# Designing a minibinder against a Lactobacillales glycosyltransferase

The target is a glycosyltransferase from Lactobacillales: DKTYKMDLHKKIKKVAYIGPDESYKGFFEFLKLKEIFDESEFFEFHTYGYQPKRVISGVSQHGKYNLNNIEDVYENIDILIVPSLWKETYGLVTIEALSYHKYVFVSENVGSKDLFNDYFIFKDVVELKRKMN

The starting binder is: MRRPIFLVFRALRYALRRVSNGSLYRRFYRRLARIRRRFRRGDDKPDEVLSDLIKLVSSVIEEIKDENEEIREILRRILRIARRLRRRLRRQ

Modelled complex:
Amino acid sequence: DKTYKMDLHKKIKKVAYIGPDESYKGFFEFLKLKEIFDESEFFEFHTYGYQPKRVISGVSQHGKYNLNNIEDVYENIDILIVPSLWKETYGLVTIEALSYHKYVFVSENVGSKDLFNDYFIFKDVVELKRKMN
Amino acid sequence: MRRPIFLVFRALRYALRRVSNGSLYRRFYRRLARIRRRFRRGDDKPDEVLSDLIKLVSSVIEEIKDENEEIREILRRILRIARRLRRRLRRQ
């Protein structure tokens, strides 16, 4: 399956987290991913789905969205990270992103991981960083 | 197109399990299982499968109108996804 690797022809790739700013959804794992990238000139980090409470260096926080503007969310990202720590069977964001032809990486804790090529499944953000390079 | 469609099946199954009306749940689950079986066997084309799923989801939304607004919103998102996938397929 030739779709098991990323093939993005953009210099700057927009990497996104969509969800609440809560631990169980992996919000802090996403922030850790941003921190362990060595000032990459190839990736921008974006978040959606919660009300920003403070500035987070190196992260563009876009706030909440709704069905009226959800299309803009997906049109403006290239890669979705679903870093959930466990339990919730799916984020609907996974399916939505795929319907917009976006690349999606899911943690090994996501219930739908059995439908993903191993390249797009990660155990931790160190592994994810390695796969994204 | 098979992976996104299987993901829709899983999202629907999860949403249906949260419906509080057991009789309604069993009826729609049987319909979902039939559609999935035909798709897995290759009996129906992806476009036909998505059309059947859209009809199923629309019916569920109508029948649970007053029971659980949270589940209805989840189903509306699934309906939107299924419609988008069908549009993608028809443009190819």
């Amino acid at each position: 399956d030739k779709t098991y690797k990323m093939d993005l022809h953009k210099k700057i790739k927009k990497v996104a987290y969509i969800g609440p700013d809560e631990s169980y959804k992996g919000f802090f794992e996403f922030l850790k991913l941003k921190e362990i990238f060595d000032e990459s000139e190839f990736f921008e980090f974006h978040t959606y789905g919660y009300q920003p409470k403070r500035v987070i260096s190196g992260v563009s926080q876009h706030g909440k969205y709704n069905l009226n503007n959800i299309e803009d969310v997906y049109e403006n990202i290239d890669i979705l990270i679903v870093p959930s720590l466990w339990k919730e069977t799916y984020g609907l964001v996974t399916i939505e992103a795929l319907s917009y032809h976006k690349y999606v990486f899911v943690s090994e804790n996501v219930g739908s991981k059995d439908l993903f090529n191993d390249y797009f499944i990660f155990k931790d953000v160190v592994e994810l960083k390695r796969k994204m390079n | 197109m098979r992976r996104p469609i299987f993901l829709v099946f899983r999202a629907l199954r999860y949403a249906l399990r949260r419906v509080s009306n057991g009789s309604l749940y069993r009826r729609f689950y049987r319909r979902l299982a039939r559609i999935r079986r035909r798709f897995r066997r290759g009996d129906d084309k992806p476009d036909e499968v998505l059309s059947d799923l859209i009809k199923l989801v629309s019916s569920v939304i109508e029948e649970i109108k007053d029971e659980n607004e949270e589940i209805r919103e989840i189903l509306r998102r699934i309906l939107r996804i299924a419609r988008r996938l069908r549009r993608r397929l028809r443009r190819q």

All structures here are computed, and each substitution's effect is inferred from the modelled interface rather than measured.

## Trial 1

What does I74->V, in the binder's fourth helix, do to binding?

Prediction: The variant is a better predicted binder. I74 only grazes target L92, whereas the shorter valine rests against target Y90, and binder R10 gains a contact with target S112. Valine stays hydrophobic while taking less room, which may let the helix settle more comfortably. This variant becomes the parent sequence, on which further substitutions are made.

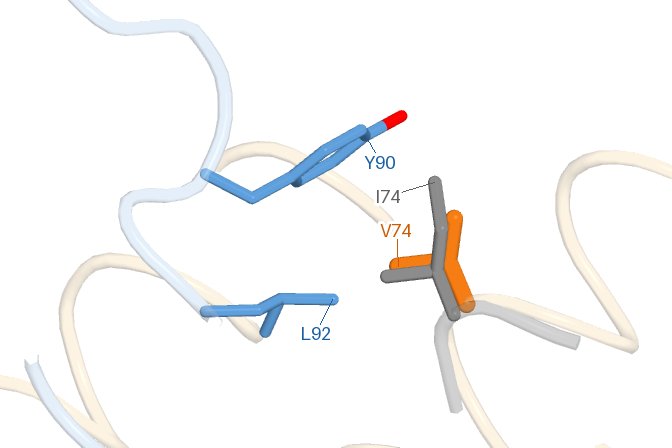
I74->V beside target Y90 and L92, with the old side chain gray, the new one orange and target residues blue. Only one of the repeated predictions is pictured each time, with dashes for its possible hydrogen bonds; the description keeps to bonds found in a majority of the models.

## Trial 2

How does R3->M/R88->K, altering the first and fourth helices, compare with the parent sequence?

Prediction: Predicted affinity is higher, and both substitutions are kept. M3 retains arginine's contacts with target L115 and F116 and adds L98. K88 still lies against target H101, but gives up arginine's hydrogen bonds to H101 and the L98 backbone, along with its contact with S99. Uncharged methionine plausibly suits the hydrophobic patch around L115, although the two effects cannot be separated.

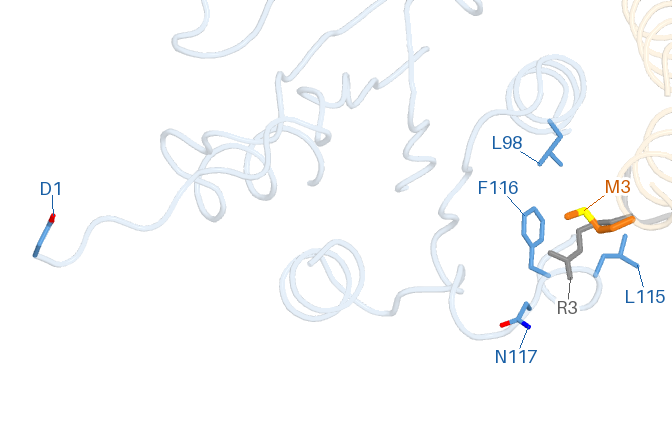
R3->M with target L98, L115 and F116.

## Trial 3

What follows from R84->Y, which puts an aromatic ring on the fourth helix?

Prediction: This is expected to be a much weaker binder. Tyrosine keeps the contact with target Y100 but loses target S99, including a hydrogen bond to its backbone. The binder shifts, and although R10 gains a salt bridge to target D114, M3 leaves its hydrophobic patch. Arginine's long reach to that backbone may help hold the binder in position. R84 stays.

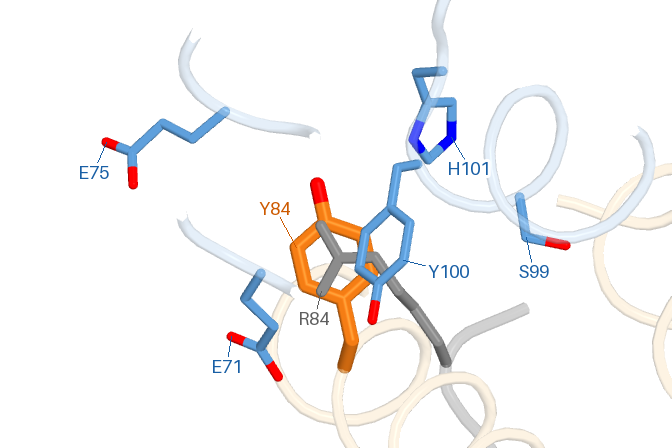
R84->Y with target S99, Y100 and H101.

## Trial 4

How does the binder respond to I78->Y, in the middle of the fourth helix?

Prediction: The substitution is predicted to impair binding severely. I78 makes only glancing contact with target L92, and with tyrosine there the binder cannot be placed reliably on the target. The ring may be too bulky, since a light contact need not mean spare room. The parent sequence is unchanged.

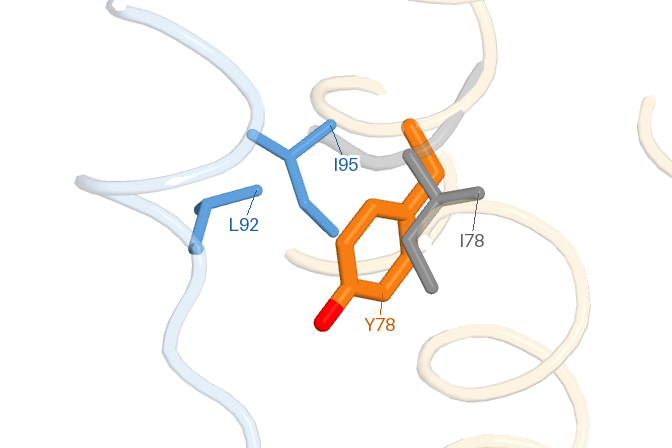
I78->Y with target L92 and I95.

## Trial 5

What happens with I81->V, one turn farther along that helix?

Prediction: The substitution is expected to enhance affinity and is carried forward. Valine sits against target I95 and E96, just as isoleucine does. Elsewhere, binder V74 gains target L92, while R10 loses a contact with target G111. The contacts at position 81 do not explain the gain, though a smaller side chain may let the helix lie closer.

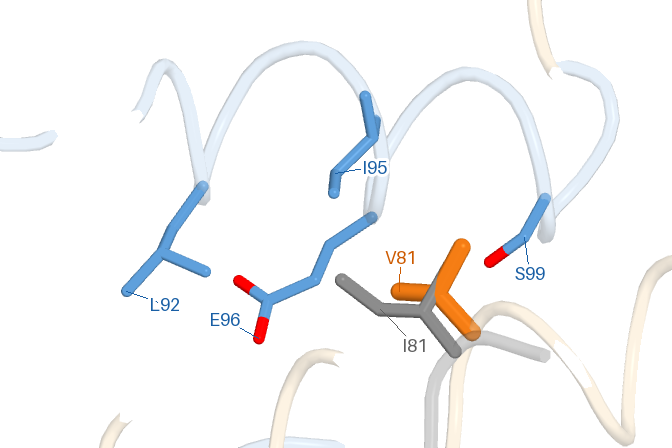
I81->V with target L92, I95, E96 and S99.

## Trial 6

What is the effect of L7->A/Y14->A/R18->D/E73->Y, three substitutions in the first helix and one in the fourth?

Prediction: Together they are predicted to improve binding, and all four enter the parent sequence. L7 lies against target I95, L115 and F116, whereas A7 only brushes the first two. A14 keeps target Y90 but loses tyrosine's contact with T89 and hydrogen bond to K87. D18, like R18, hydrogen-bonds to Y90, which binder A15 now touches too. Y73 reaches target L67, where E73 has no lasting partner.

Smaller side chains may let the first helix approach Y90 while Y73 adds hydrophobic contact, but no single substitution can take the credit.

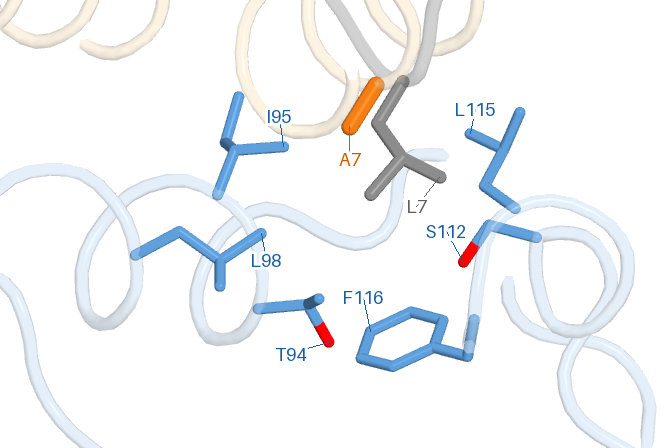
L7->A with target I95, L98, L115 and F116.

## Trial 7

How does Y73->F/R84->Q/L85->W/K88->R, all within the fourth helix, fare?

Prediction: Predicted affinity is far lower, so none is kept. Locally, little seems amiss: F73 adds target N66, W85 adds target L98, R88 hydrogen-bonds to target H101, and Q84 bonds to target S99 in place of arginine's backbone bond. In the first helix, however, M3 loses target L98 and F116, and F6 loses L115. Bulky tryptophan or the loss of R84 might unsettle that helix, so that gains in one place cost contacts in another.

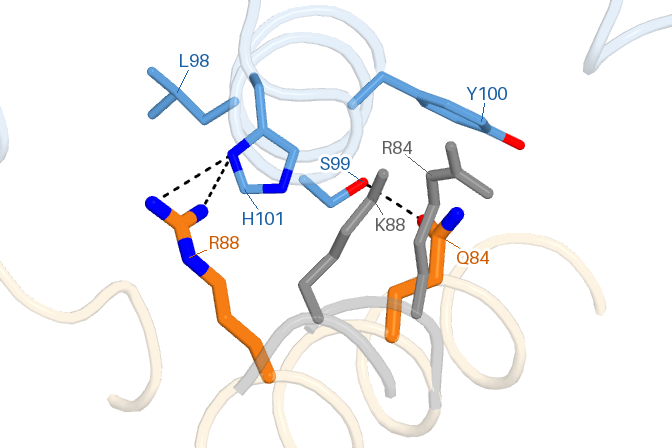
K88->R and R84->Q with target L98, S99, Y100 and H101.

## Trial 8

What comes of V8->T/D52->N, in the first and third helices?

Prediction: Predicted affinity is about the same, and the parent sequence stands. Threonine resembles valine in shape and skims target I95 just as lightly, while position 52 has no consistent target contact with either residue. Binder R10 trades a contact with target S112 for one with L115.

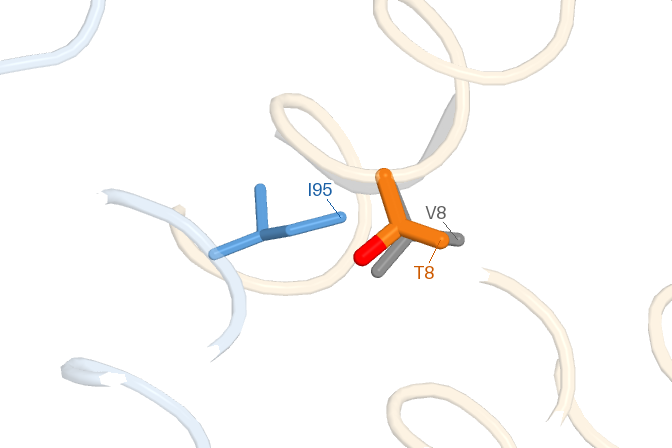
V8->T beside target I95.

## Trial 9

What about V8->T/L32->N, which includes a position in the second helix?

Prediction: The variant is expected to bind about as well as the parent sequence and is not adopted. T8 again grazes target I95, and R10 loses target S112. Neither leucine nor asparagine at 32 engages the target steadily, which may be why such a change in polarity matters so little.

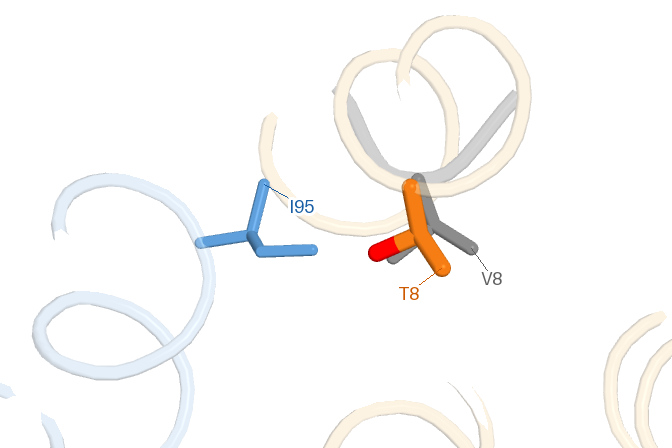
V8->T and the neighbouring target residue I95.

## Trial 10

What does V8->T do alone?

Prediction: It is predicted to leave binding essentially unchanged, so V8 remains. The faint contact with target I95 persists, and R10 again loses target S112. Position 8 evidently tolerates a hydroxyl group, and it seems unlikely that this substitution masks an effect of D52->N or L32->N.

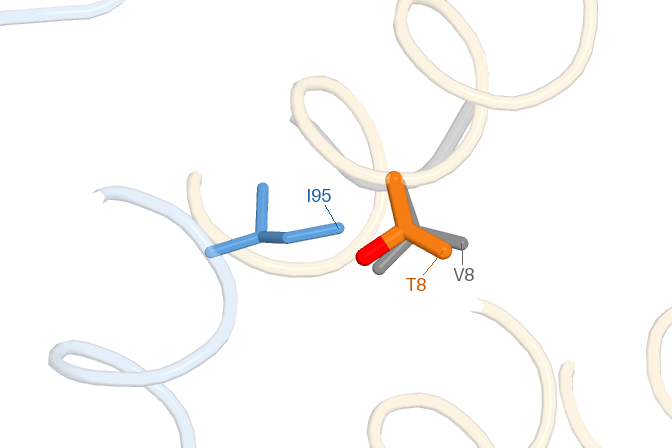
The single substitution V8->T with target I95.

## Trial 11

How does R10->E/A11->D/D18->M/R84->E, spanning the first and fourth helices, affect binding?

Prediction: The result is a far poorer predicted binder, with no dependable placement on the target. In the parent sequence, R10 forms a salt bridge with target D114 and a hydrogen bond to the G111 backbone. A11 sits lightly by target Y90 and I95, D18 bonds to Y90, and R84 bonds to the target S99 backbone.

Glutamate cannot donate arginine's hydrogen bonds and, at position 10, probably repels D114, while D11 would bring charge near a hydrophobic surface. Any of the four could contribute, and all are discarded.

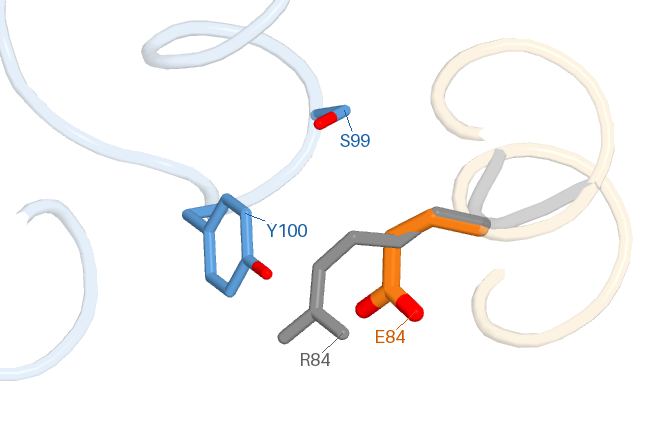
R84->E with target S99 and Y100, the variant laid onto the pose of the parent sequence.

## Trial 12

What does the first-helix substitution D18->M do by itself?

Prediction: It is expected to reduce affinity sharply, so D18 stays. The hydrogen bond to target Y90 disappears, and methionine scarcely meets that residue. Both arginine and aspartate make this bond, suggesting that position 18 needs a polar partner for Y90. This substitution could suffice to explain trial 11, though that does not clear the other three.

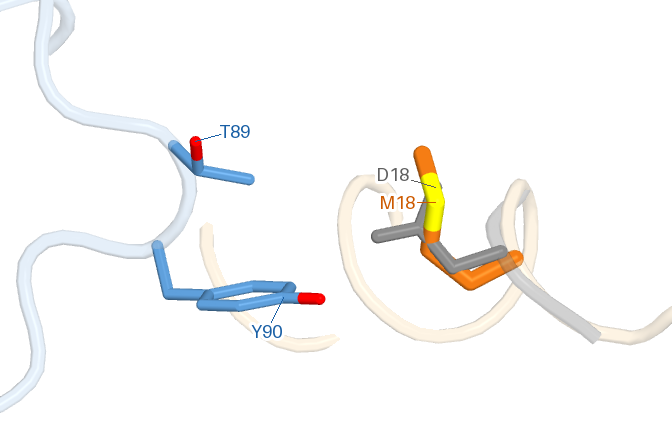
D18->M with target T89 and Y90.

## Trial 13

Where does M3->R/I78->T, in the first and fourth helices, leave the binder?

Prediction: It is expected to be a much weaker binder, and the pair is dropped. R3 holds only target L115, losing L98 and F116, while binder F6 loses L115 and R10 loses target S112. T78 still brushes target L92 but no longer I95. The result fits a preference for methionine at position 3, although polar threonine at 78 may share the blame.

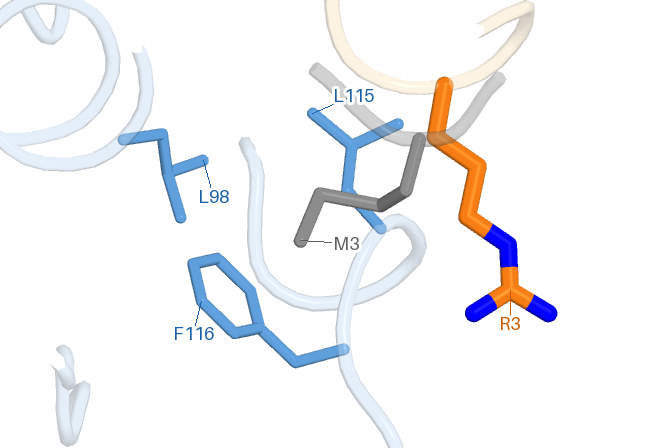
M3->R with target L98, L115 and F116.

## Trial 14

What results from M3->V/V81->P, in the same two helices?

Prediction: The pair is predicted to impair binding greatly and is not kept. V3 touches target L115 and F116 but misses L98, while P81 preserves the contacts with target I95 and E96. Binder R80 gains a hydrogen bond to the target L67 backbone, but R10 loses its salt bridge to target D114. Valine's short reach, proline's tendency to distort helices, or both may be responsible.

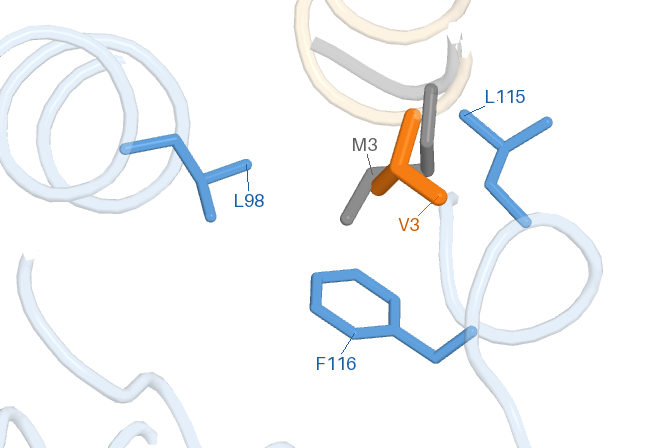
M3->V with target L98, L115 and F116.

## Trial 15

How does K88->Q, near the end of the fourth helix, compare?

Prediction: Predicted affinity hardly moves, and K88 is retained. Glutamine keeps the contact with target H101 and adds hydrogen bonds to it and to the target S99 backbone. Such bonds at an interface's edge may do little more than replace bonds to water.

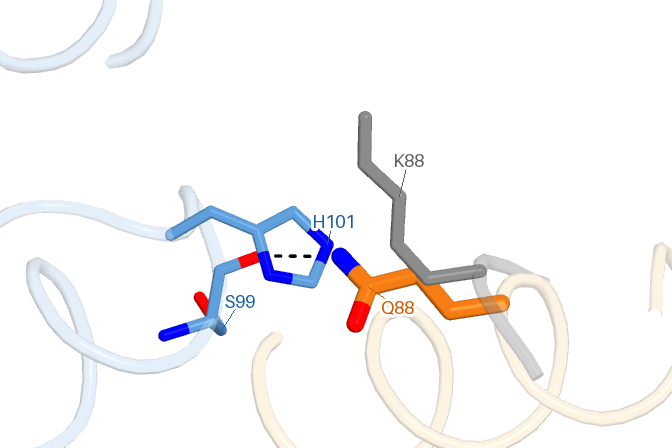
K88->Q with target S99 and H101.

## Trial 16

What is the outcome of V74->A/L85->M, both in the fourth helix?

Prediction: The variant is neither a better nor a poorer predicted binder, so the parent sequence stands. A74 keeps target Y90 but loses L92, M85 meets target S99 as leucine does, and binder V8 settles against target I95. Both positions may be tolerant, or small effects may cancel.

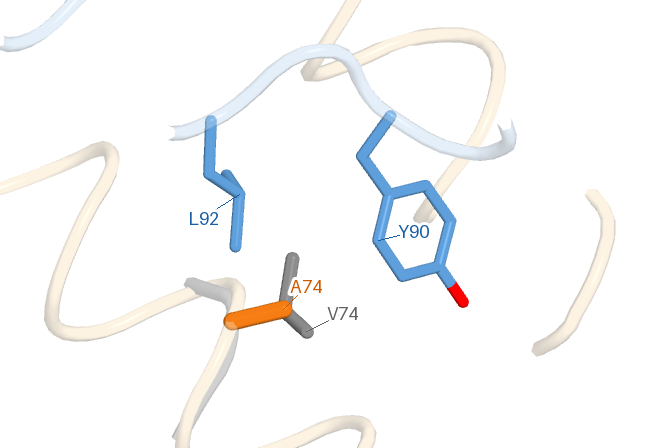
V74->A with target Y90 and L92.

## What this target wants from a binder

The best design comes from trial 6 and is a far better predicted binder than the start. It carries R3->M/L7->A/Y14->A/R18->D/E73->Y/I74->V/I81->V/R88->K.

Its sequence is: MRMPIFAVFRALRAALRDVSNGSLYRRFYRRLARIRRRFRRGDDKPDEVLSDLIKLVSSVIEEIKDENEEIRYVLRRILRVARRLRRKLRRQ

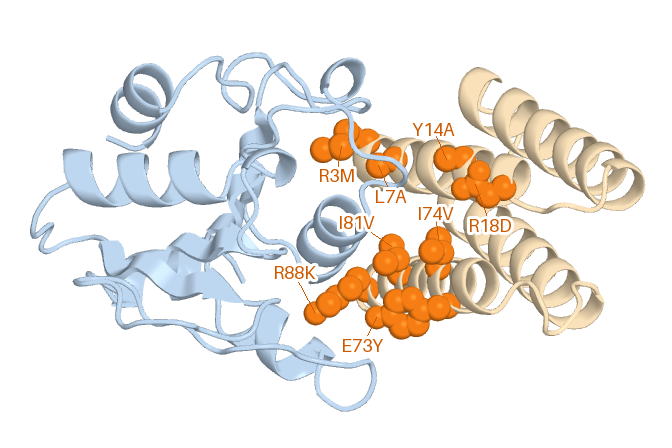
The final complex, with the target pale blue, the binder pale orange and side chains that differ from the start as orange spheres.

The binder's first and fourth helices carry the interface. On the first, the predictions favor a long hydrophobic side chain at position 3 for target L98, L115 and F116, supported by F6. They also favor a hydrogen-bonding residue at 18 for target Y90. Arginine at 10 pairs with target D114, and small residues suit 7 and 14, though these were changed only in combination.

On the fourth helix, the predictions favor compact hydrophobic residues at 74 and 81, facing target Y90, L92 and I95, and arginine at 84 for the target S99 backbone. Y73 covers target L67, while R77 and R80 form salt bridges with target E96 and E71, respectively. Binder positions 8 and 88 allow some variation.

The clearest things to avoid are tyrosine at 78 or 84 and methionine at 18, each of which sharply lowers predicted affinity alone. Combined substitutions also argue, less directly, against acidic residues at 10, 11 and 84, arginine or valine at 3, threonine at 78, proline at 81 and tryptophan at 85.